Side-chain swaps in an antibody Fv against a Rop-like protein

A helical surface crowded with carboxylates poses a chemical problem: a binder must compensate for the water it strips from charged groups while also fitting the nonpolar and basic side chains among them. The target here, a Rop-like family nitrogen fixation protein from Hyphomicrobiales, presented such a site.

Target sequence: MATNDDVTRKEQAFSAAARRFPLAELAIRRLMGRSEDFCDLCADLADAERALAGVPDKTVAHWEERKREWQELIDHIVSEVAEALAKSEGRGPGSTG

Starting Fv: VH: QVQLVQSGAEVKKPGASVKVSCKASGYRFTHRGIHWVRQAPGQGLEWMGYIVPFNGDTKYAQNFQDRVTMTRDTSISTAYMELSRLRSDDTAVYYCARVLAPHYKGELGYWGQGTTVTVSS VL: DIVMSQSPSSLSASVGDRVTITCKSSQSLPLDYIGKISLAWYQQKPGKSPKLLIYWASSRASGVPDRFSGSGSGTDFTLTISSLQPEDFATYYCQQSDYLVTFGQGTKLEIK

Structure prediction before any mutation:
Amino acid sequence: MATNDDVTRKEQAFSAAARRFPLAELAIRRLMGRSEDFCDLCADLADAERALAGVPDKTVAHWEERKREWQELIDHIVSEVAEALAKSEGRGPGSTG
Amino acid sequence: QVQLVQSGAEVKKPGASVKVSCKASGYRFTHRGIHWVRQAPGQGLEWMGYIVPFNGDTKYAQNFQDRVTMTRDTSISTAYMELSRLRSDDTAVYYCARVLAPHYKGELGYWGQGTTVTVSS
Amino acid sequence: DIVMSQSPSSLSASVGDRVTITCKSSQSLPLDYIGKISLAWYQQKPGKSPKLLIYWASSRASGVPDRFSGSGSGTDFTLTISSLQPEDFATYYCQQSDYLVTFGQGTKLEIK
């Protein structure tokens, strides 16, 4: 049984993925519905974006480095979401159109 | 569930090297840093360094900078710590640990079972 | 490097006692980029791996009983066990992760 926290977390995960792939909302919903691994992937994206958004606007050398590290991780997770969606929609690279 | 499973105990002579493995499961390996911490018999915890799994970047404690190498193989979700030019005071239990949240440093929420390395002549 | 000093190095206490362990950093630990203090507490029993108890100075990790609490800011941090249980006899470590990582030397809590 999902709790209120679980529902909120899944909705945050969905929203994070949908912001990055707005034309793939149905695919995201479907894949989240059948893959806990994909749900975890989207949840990690949501968590990373929320952490980056919380970084103060002030420029301090080690905070700039932290922002860069967060952005690099986010870019990596986004590429993983893209790969998962591509596999779920077809047979990978080389699918005929 | 998150698991970190380390390689077995090692017995080494002074001057040798040791490479300890740490296989991760239950999460996306590239999303969280792996730290290495050791504990000599009867002593406290001593941080050795961490690795950023998605790109291989490392940070080492100053005491280990010239003797430690941390690597990973993302295809098998495994981190490695190699310590060279071993001395008897390197005898310790070596732990890998994963940070709690998506990030590369921070609070160590999950720990491997430890690997005993004994250095004796 | 930031040095973390724990006090006491060891103590004896009875089941039901209130126990306080302190940790002092050589430099003030600021709020990090997410507004949290990078200070944690770990419990370690003989022959076992450490277990995270408290993170962000005062947040309990999942599954940690309410009798464990953390507090503090700046250079002074405290772990409190409000009513000691038999399973709480262990060694406790504080840890900063603001700049690299350093552990305190540990506090061994023994049965009286």

All structures were computed, and every statement about binding rests on a prediction for the interface, not a measurement. Binder residues are marked VH or VL, unmarked residues belong to the target, and numbering is sequential along each chain.

The first design combined VH T30→L and VH H31→V. The threonine had hydrogen-bonded to H76, while the histidine had bonded to D44 and E80 and touched I77. The resulting Fv was predicted to be a far looser binder than the start. It could not be placed reliably on the target, plausibly because neither nonpolar replacement could supply those hydrogen bonds.

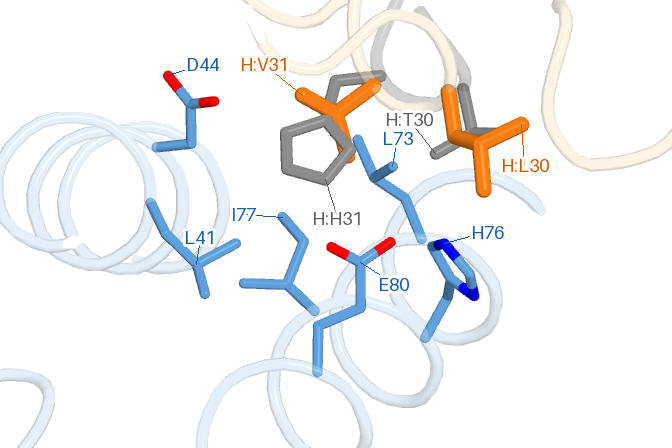
VH T30→L and VH H31→V are shown near D44, H76 and E80, with old side chains gray, new ones orange and target residues blue. Throughout, dashed lines are the polar contacts of just the one model drawn; some don't hold up in repeat predictions, and the text doesn't count them.

VH R28→K and VL Y33→W replaced an arginine that formed salt bridges with D37 and E80 and a tyrosine that lay against V55, W63, R66 and W70. In the prediction, the pair left the Fv binding less tightly than the start. Lysine only grazed D37 and D44, and tryptophan lost the W63 contact and a hydrogen bond to W70. Spanning two carboxylates may require arginine's broad guanidinium group.

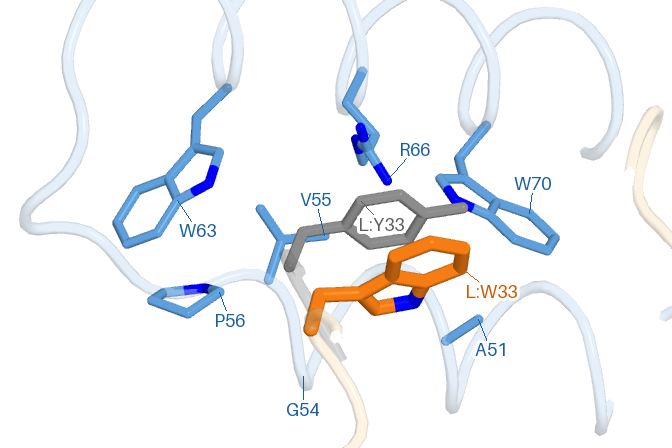
VL Y33→W is shown with V55, W63, R66 and W70.

VH H103→S and VH Y104→A removed rings that had rested on W70 and E69, respectively. So changed, the Fv was expected to bind more readily than the start, and both swaps were carried forward. Serine hydrogen-bonded to D47 through its side chain and backbone, while alanine made no lasting contact. VH K105 no longer sat near the like-charged R66. These changes may have outweighed the loss of the bond from VL Y33 to W70.

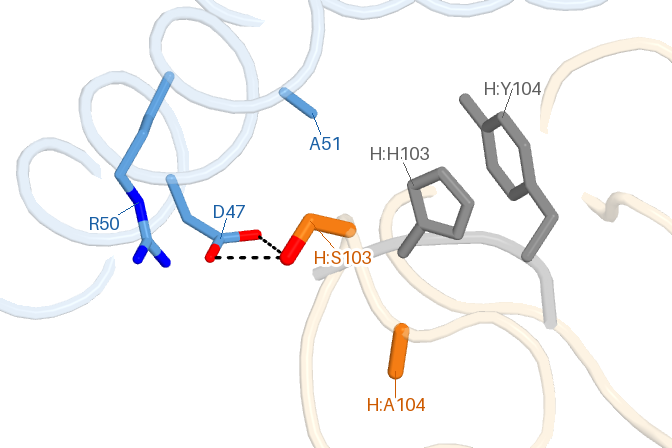
VH H103→S and VH Y104→A are shown near D47, R50 and A51, with the old binder laid onto the new pose.

VH P102→M and VL Y33→L altered a proline touching D44 and D47 and a tyrosine now against G54, V55, P56 and W70. Together they neither helped nor hurt computed binding relative to the best design so far, and were not kept. The pose shifted, methionine also reached A48 and L73, and leucine made a backbone hydrogen bond with G54. Loss of the bonds from VH S103 to D47 may have offset these gains.

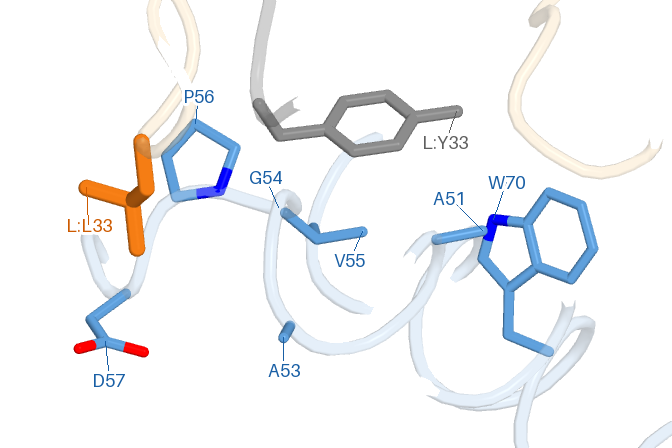
VL Y33→L is shown with G54, V55, P56 and W70.

VH P102→A changed the same proline, alongside VL I34→R at a residue that had only brushed R50 and A51. The result was a looser predicted binder than the best design so far. Alanine still contacted D44 and D47, but arginine found no steady partner and VH K105 returned to the vicinity of R66. Positive charge near the target's arginines was a possible cause.

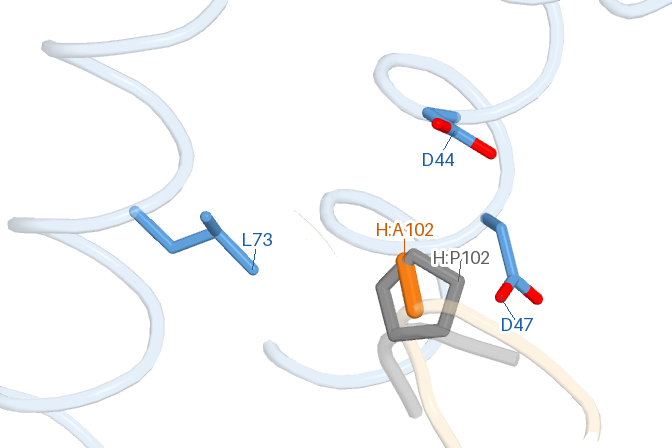
VH P102→A is shown with D44, D47 and L73.

VH R28→D and VH N55→W replaced the arginine bridging D37 and E80 and an asparagine in slight contact with E69 and E72. These swaps left modelled binding far weaker than in the best design so far. No dependable pose emerged. An aspartate facing two carboxylates would probably be repelled, although the bulky tryptophan could also have contributed.

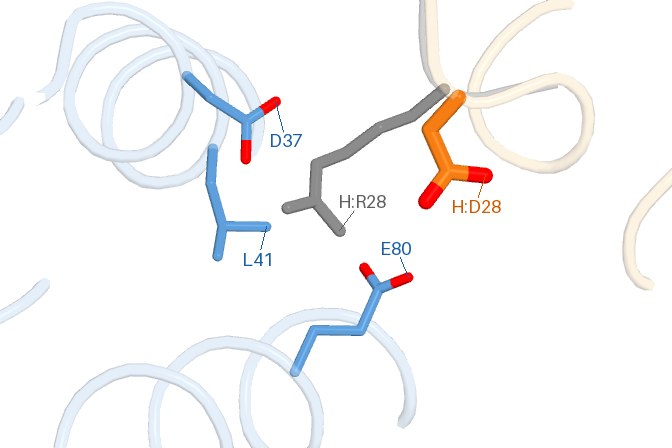
VH R28→D is shown near D37, L41 and E80, with the variant laid onto the earlier design's pose.

VH S103→T and VL P30→R changed the serine bonded to D47 and a proline with no stable target contact. This Fv was expected to bind less readily than the best design so far. Threonine lay against A51 and W70 without bonding to D47, arginine skimmed H62, and VH K105 again approached R66. The added methyl group may have disturbed the seating of the loop.

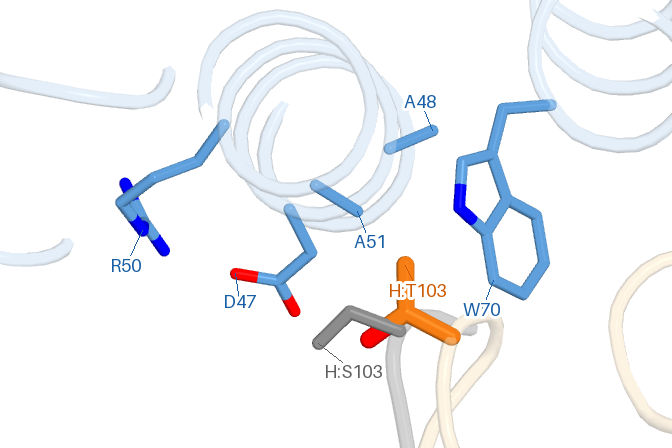
VH S103→T is shown with D47, A51 and W70.

VH V52→Q and VH K105→L involved two residues without steady contacts in the best design so far. The pair helped predicted binding and was carried forward. Glutamine lightly touched E69 and leucine R66, while VH H31 settled against E80 and VL D98 gained a backbone hydrogen bond to R66. Removing a positive charge that had repeatedly strayed toward R66 was a plausible benefit.

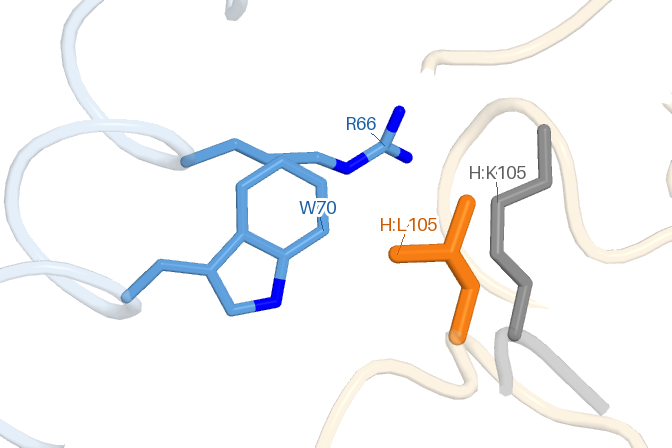
VH K105→L is shown with R66 and W70.

VH F54→Y and VH S103→T modified a ring lying across E72, L73 and H76 and a serine that now rested on W70. The resulting binder was computed to be looser than the best design so far. Tyrosine kept the ring's contacts and bonded to the E69 backbone, threonine added A48 and A51, and VH P102 lost D47. These contacts did not readily explain the decline, although it echoed the earlier threonine design.

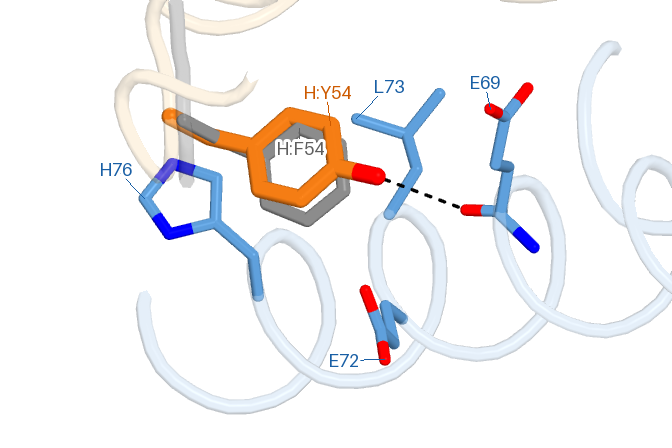
VH F54→Y is shown with E69, E72, L73 and H76.

VL L31→P and VL I34→D replaced a leucine that grazed D57 and an isoleucine that grazed R50 and A51. By prediction, they left the Fv binding more tightly than the best design so far, and both were kept. Aspartate formed a salt bridge with R50, while proline only brushed P56. New hydrogen bonds joined the VH P102 backbone to W70 and VL D98 to W63. Charge pairing probably contributed, consistent with the poorer design that carried arginine at VL position 34.

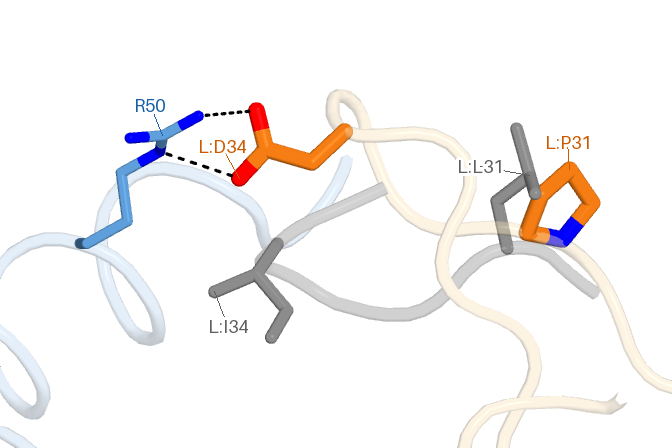
VL L31→P and VL I34→D are shown with R50, with the old binder laid onto the new pose.

VH S103→F and VL Y99→A changed residues that touched W70 and H62, respectively. With them, the Fv was expected to bind less readily than the best design so far. Both contacts persisted, but the bond from the VH P102 backbone to W70 disappeared. Phenylalanine may have crowded the loop, and alanine offered H62 less surface.

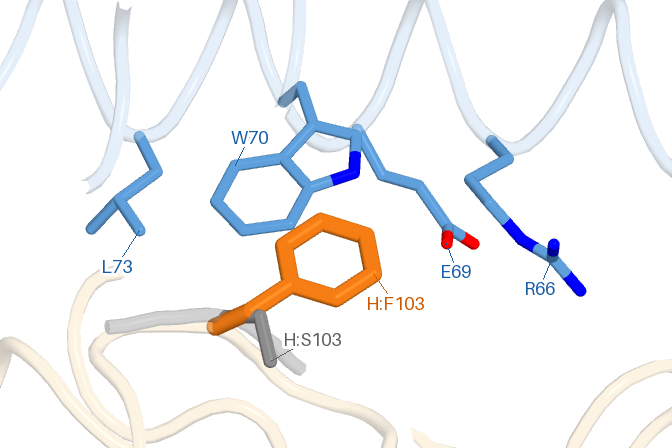
VH S103→F is shown with R66, E69, W70 and L73.

VH H31→Y and VH F54→T replaced the histidine bonded to D44 and E80 and the ring on E72, L73 and H76. The combination hurt computed binding relative to the best design so far. Tyrosine bonded to E80 and the H76 backbone but lost D44, the new threonine lost E72, and VH T30 left H76. The larger ring at VH position 31 probably disrupted this polar network.

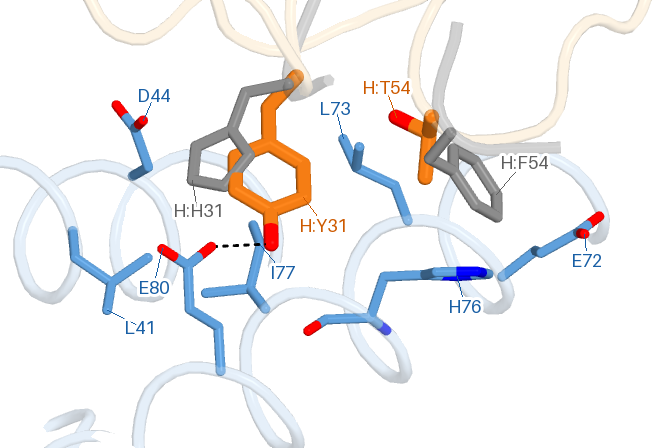
VH H31→Y and VH F54→T are shown with D44, E72, L73, H76 and E80.

VH S103→G and VH L105→N altered the serine on W70 and a leucine by then resting on R66. The resulting binder was predicted to be about as tight as the best design so far, which was retained. Glycine made only faint contacts, but asparagine hydrogen-bonded to R66 and VH Q52 to E69. These bonds may have balanced losses that included the salt bridge from VL D34 to R50.

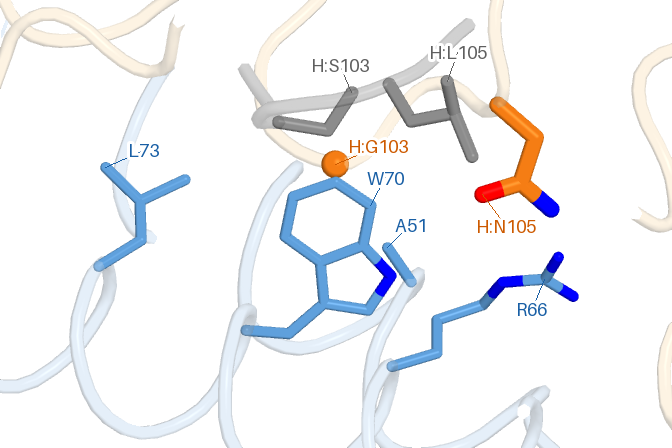
VH S103→G and VH L105→N are shown with A51, R66, W70 and L73.

VH D57→N and VH L105→P changed an aspartate close to the like-charged E72 and the leucine on R66. They left modelled binding about as tight as before and were not adopted. Asparagine skimmed E72, proline lay against W70, and VH S103 regained its bonds to D47. VH T30 lost its hold on H76, perhaps cancelling any benefit.

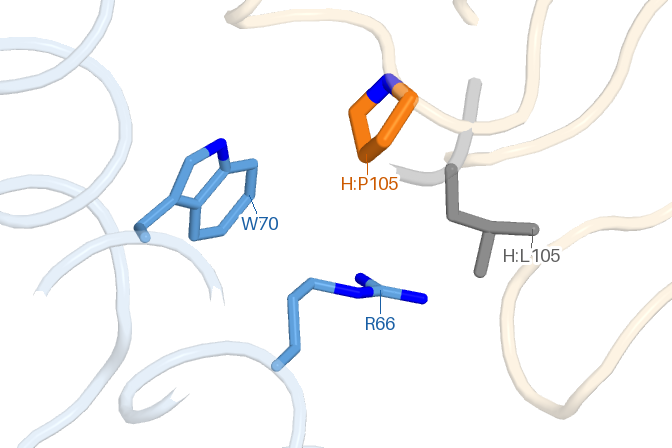
VH L105→P is shown with R66 and W70.

VH F54→V and VH D57→G shortened the side chain spanning E72, L73 and H76 and removed the carboxylate near E72. This Fv was expected to bind much like the best design so far, which stayed in place. Valine touched only H76, glycine had no steady contact, and VH Q52 settled against E69. Reduced repulsion may have compensated for reduced packing.

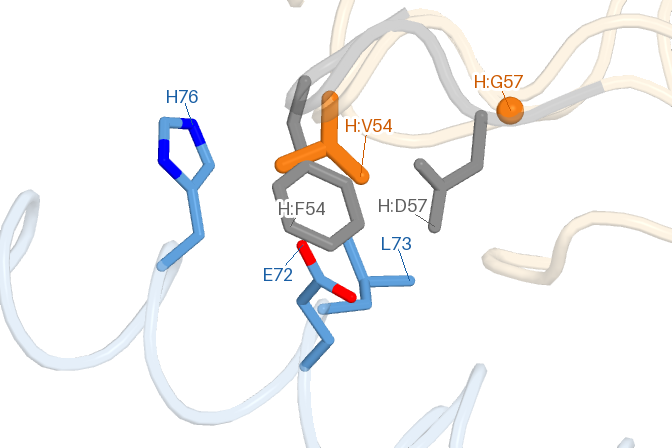
VH F54→V and VH D57→G are shown with E72, L73 and H76.

VH R28→K and VH P102→Y replaced the arginine paired with D37 and E80 and the proline contacting D44, D47 and W70. Together they hurt predicted binding relative to the best design so far. Lysine again formed neither salt bridge, tyrosine kept only D47, and VL D34 lost its bridge to R50. Both weaker charge pairing and added bulk may have mattered.

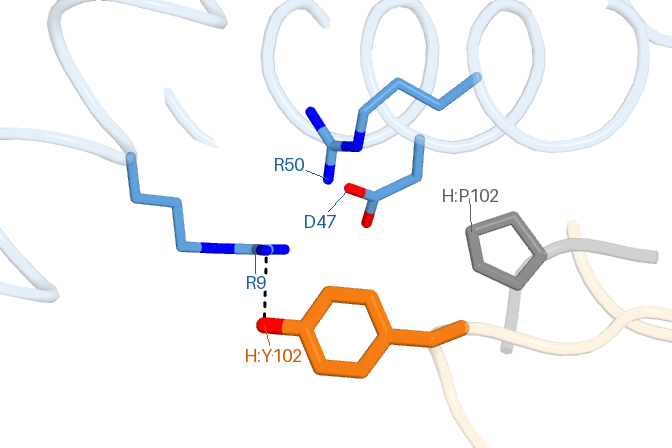
VH P102→Y is shown with R9, D47 and R50, with the old binder laid onto the new pose.

The best design overall carried VH V52→Q, VH H103→S, VH Y104→A, VH K105→L, VL L31→P and VL I34→D. It was predicted to bind far better than the start, with a confidently modelled interface.

Final Fv: VH: QVQLVQSGAEVKKPGASVKVSCKASGYRFTHRGIHWVRQAPGQGLEWMGYIQPFNGDTKYAQNFQDRVTMTRDTSISTAYMELSRLRSDDTAVYYCARVLAPSALGELGYWGQGTTVTVSS VL: DIVMSQSPSSLSASVGDRVTITCKSSQSLPPDYDGKISLAWYQQKPGKSPKLLIYWASSRASGVPDRFSGSGSGTDFTLTISSLQPEDFATYYCQQSDYLVTFGQGTKLEIK

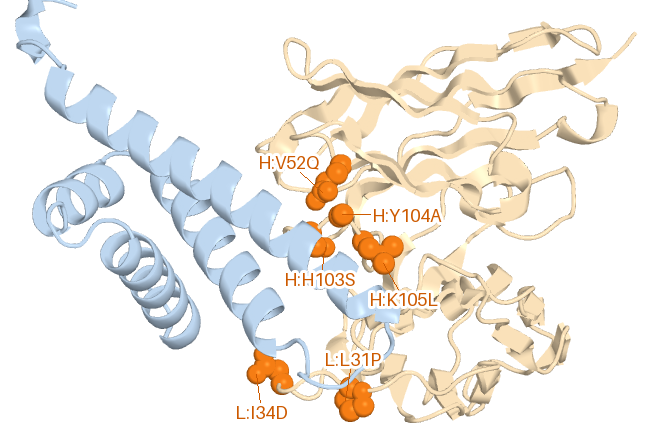
The whole final complex is shown with the target pale blue, the binder pale orange and side chains that differ from the start as orange spheres.

Because every swap was tested in a pair, preferences at single positions remain inferences. The predictions favored cations and hydrogen-bond donors at the acidic patch: VH R28 against D37 and E80, VH H31 against D44 and E80, and VH T30 on the neighboring H76. Salt bridges from VH R32 to D44 and VH K59 to E65 were present but untested. Near the target's arginines, the preference was for an acid at VL position 34, facing R50, and an uncharged residue at VH position 105, beside R66.

The predictions also favored a compact loop near D47 and W70, with proline, serine and alanine at VH positions 102 to 104. VH F54 covered L73 and H76, and VL Y33 covered G54 to P56, although smaller nonpolar residues were tolerated at both in some pairings. The features to avoid, on this computed evidence, were lysine or aspartate at VH position 28, nonpolar replacement of VH T30 and VH H31 together, threonine or a ring at VH position 103, and positive charge near R50 or R66.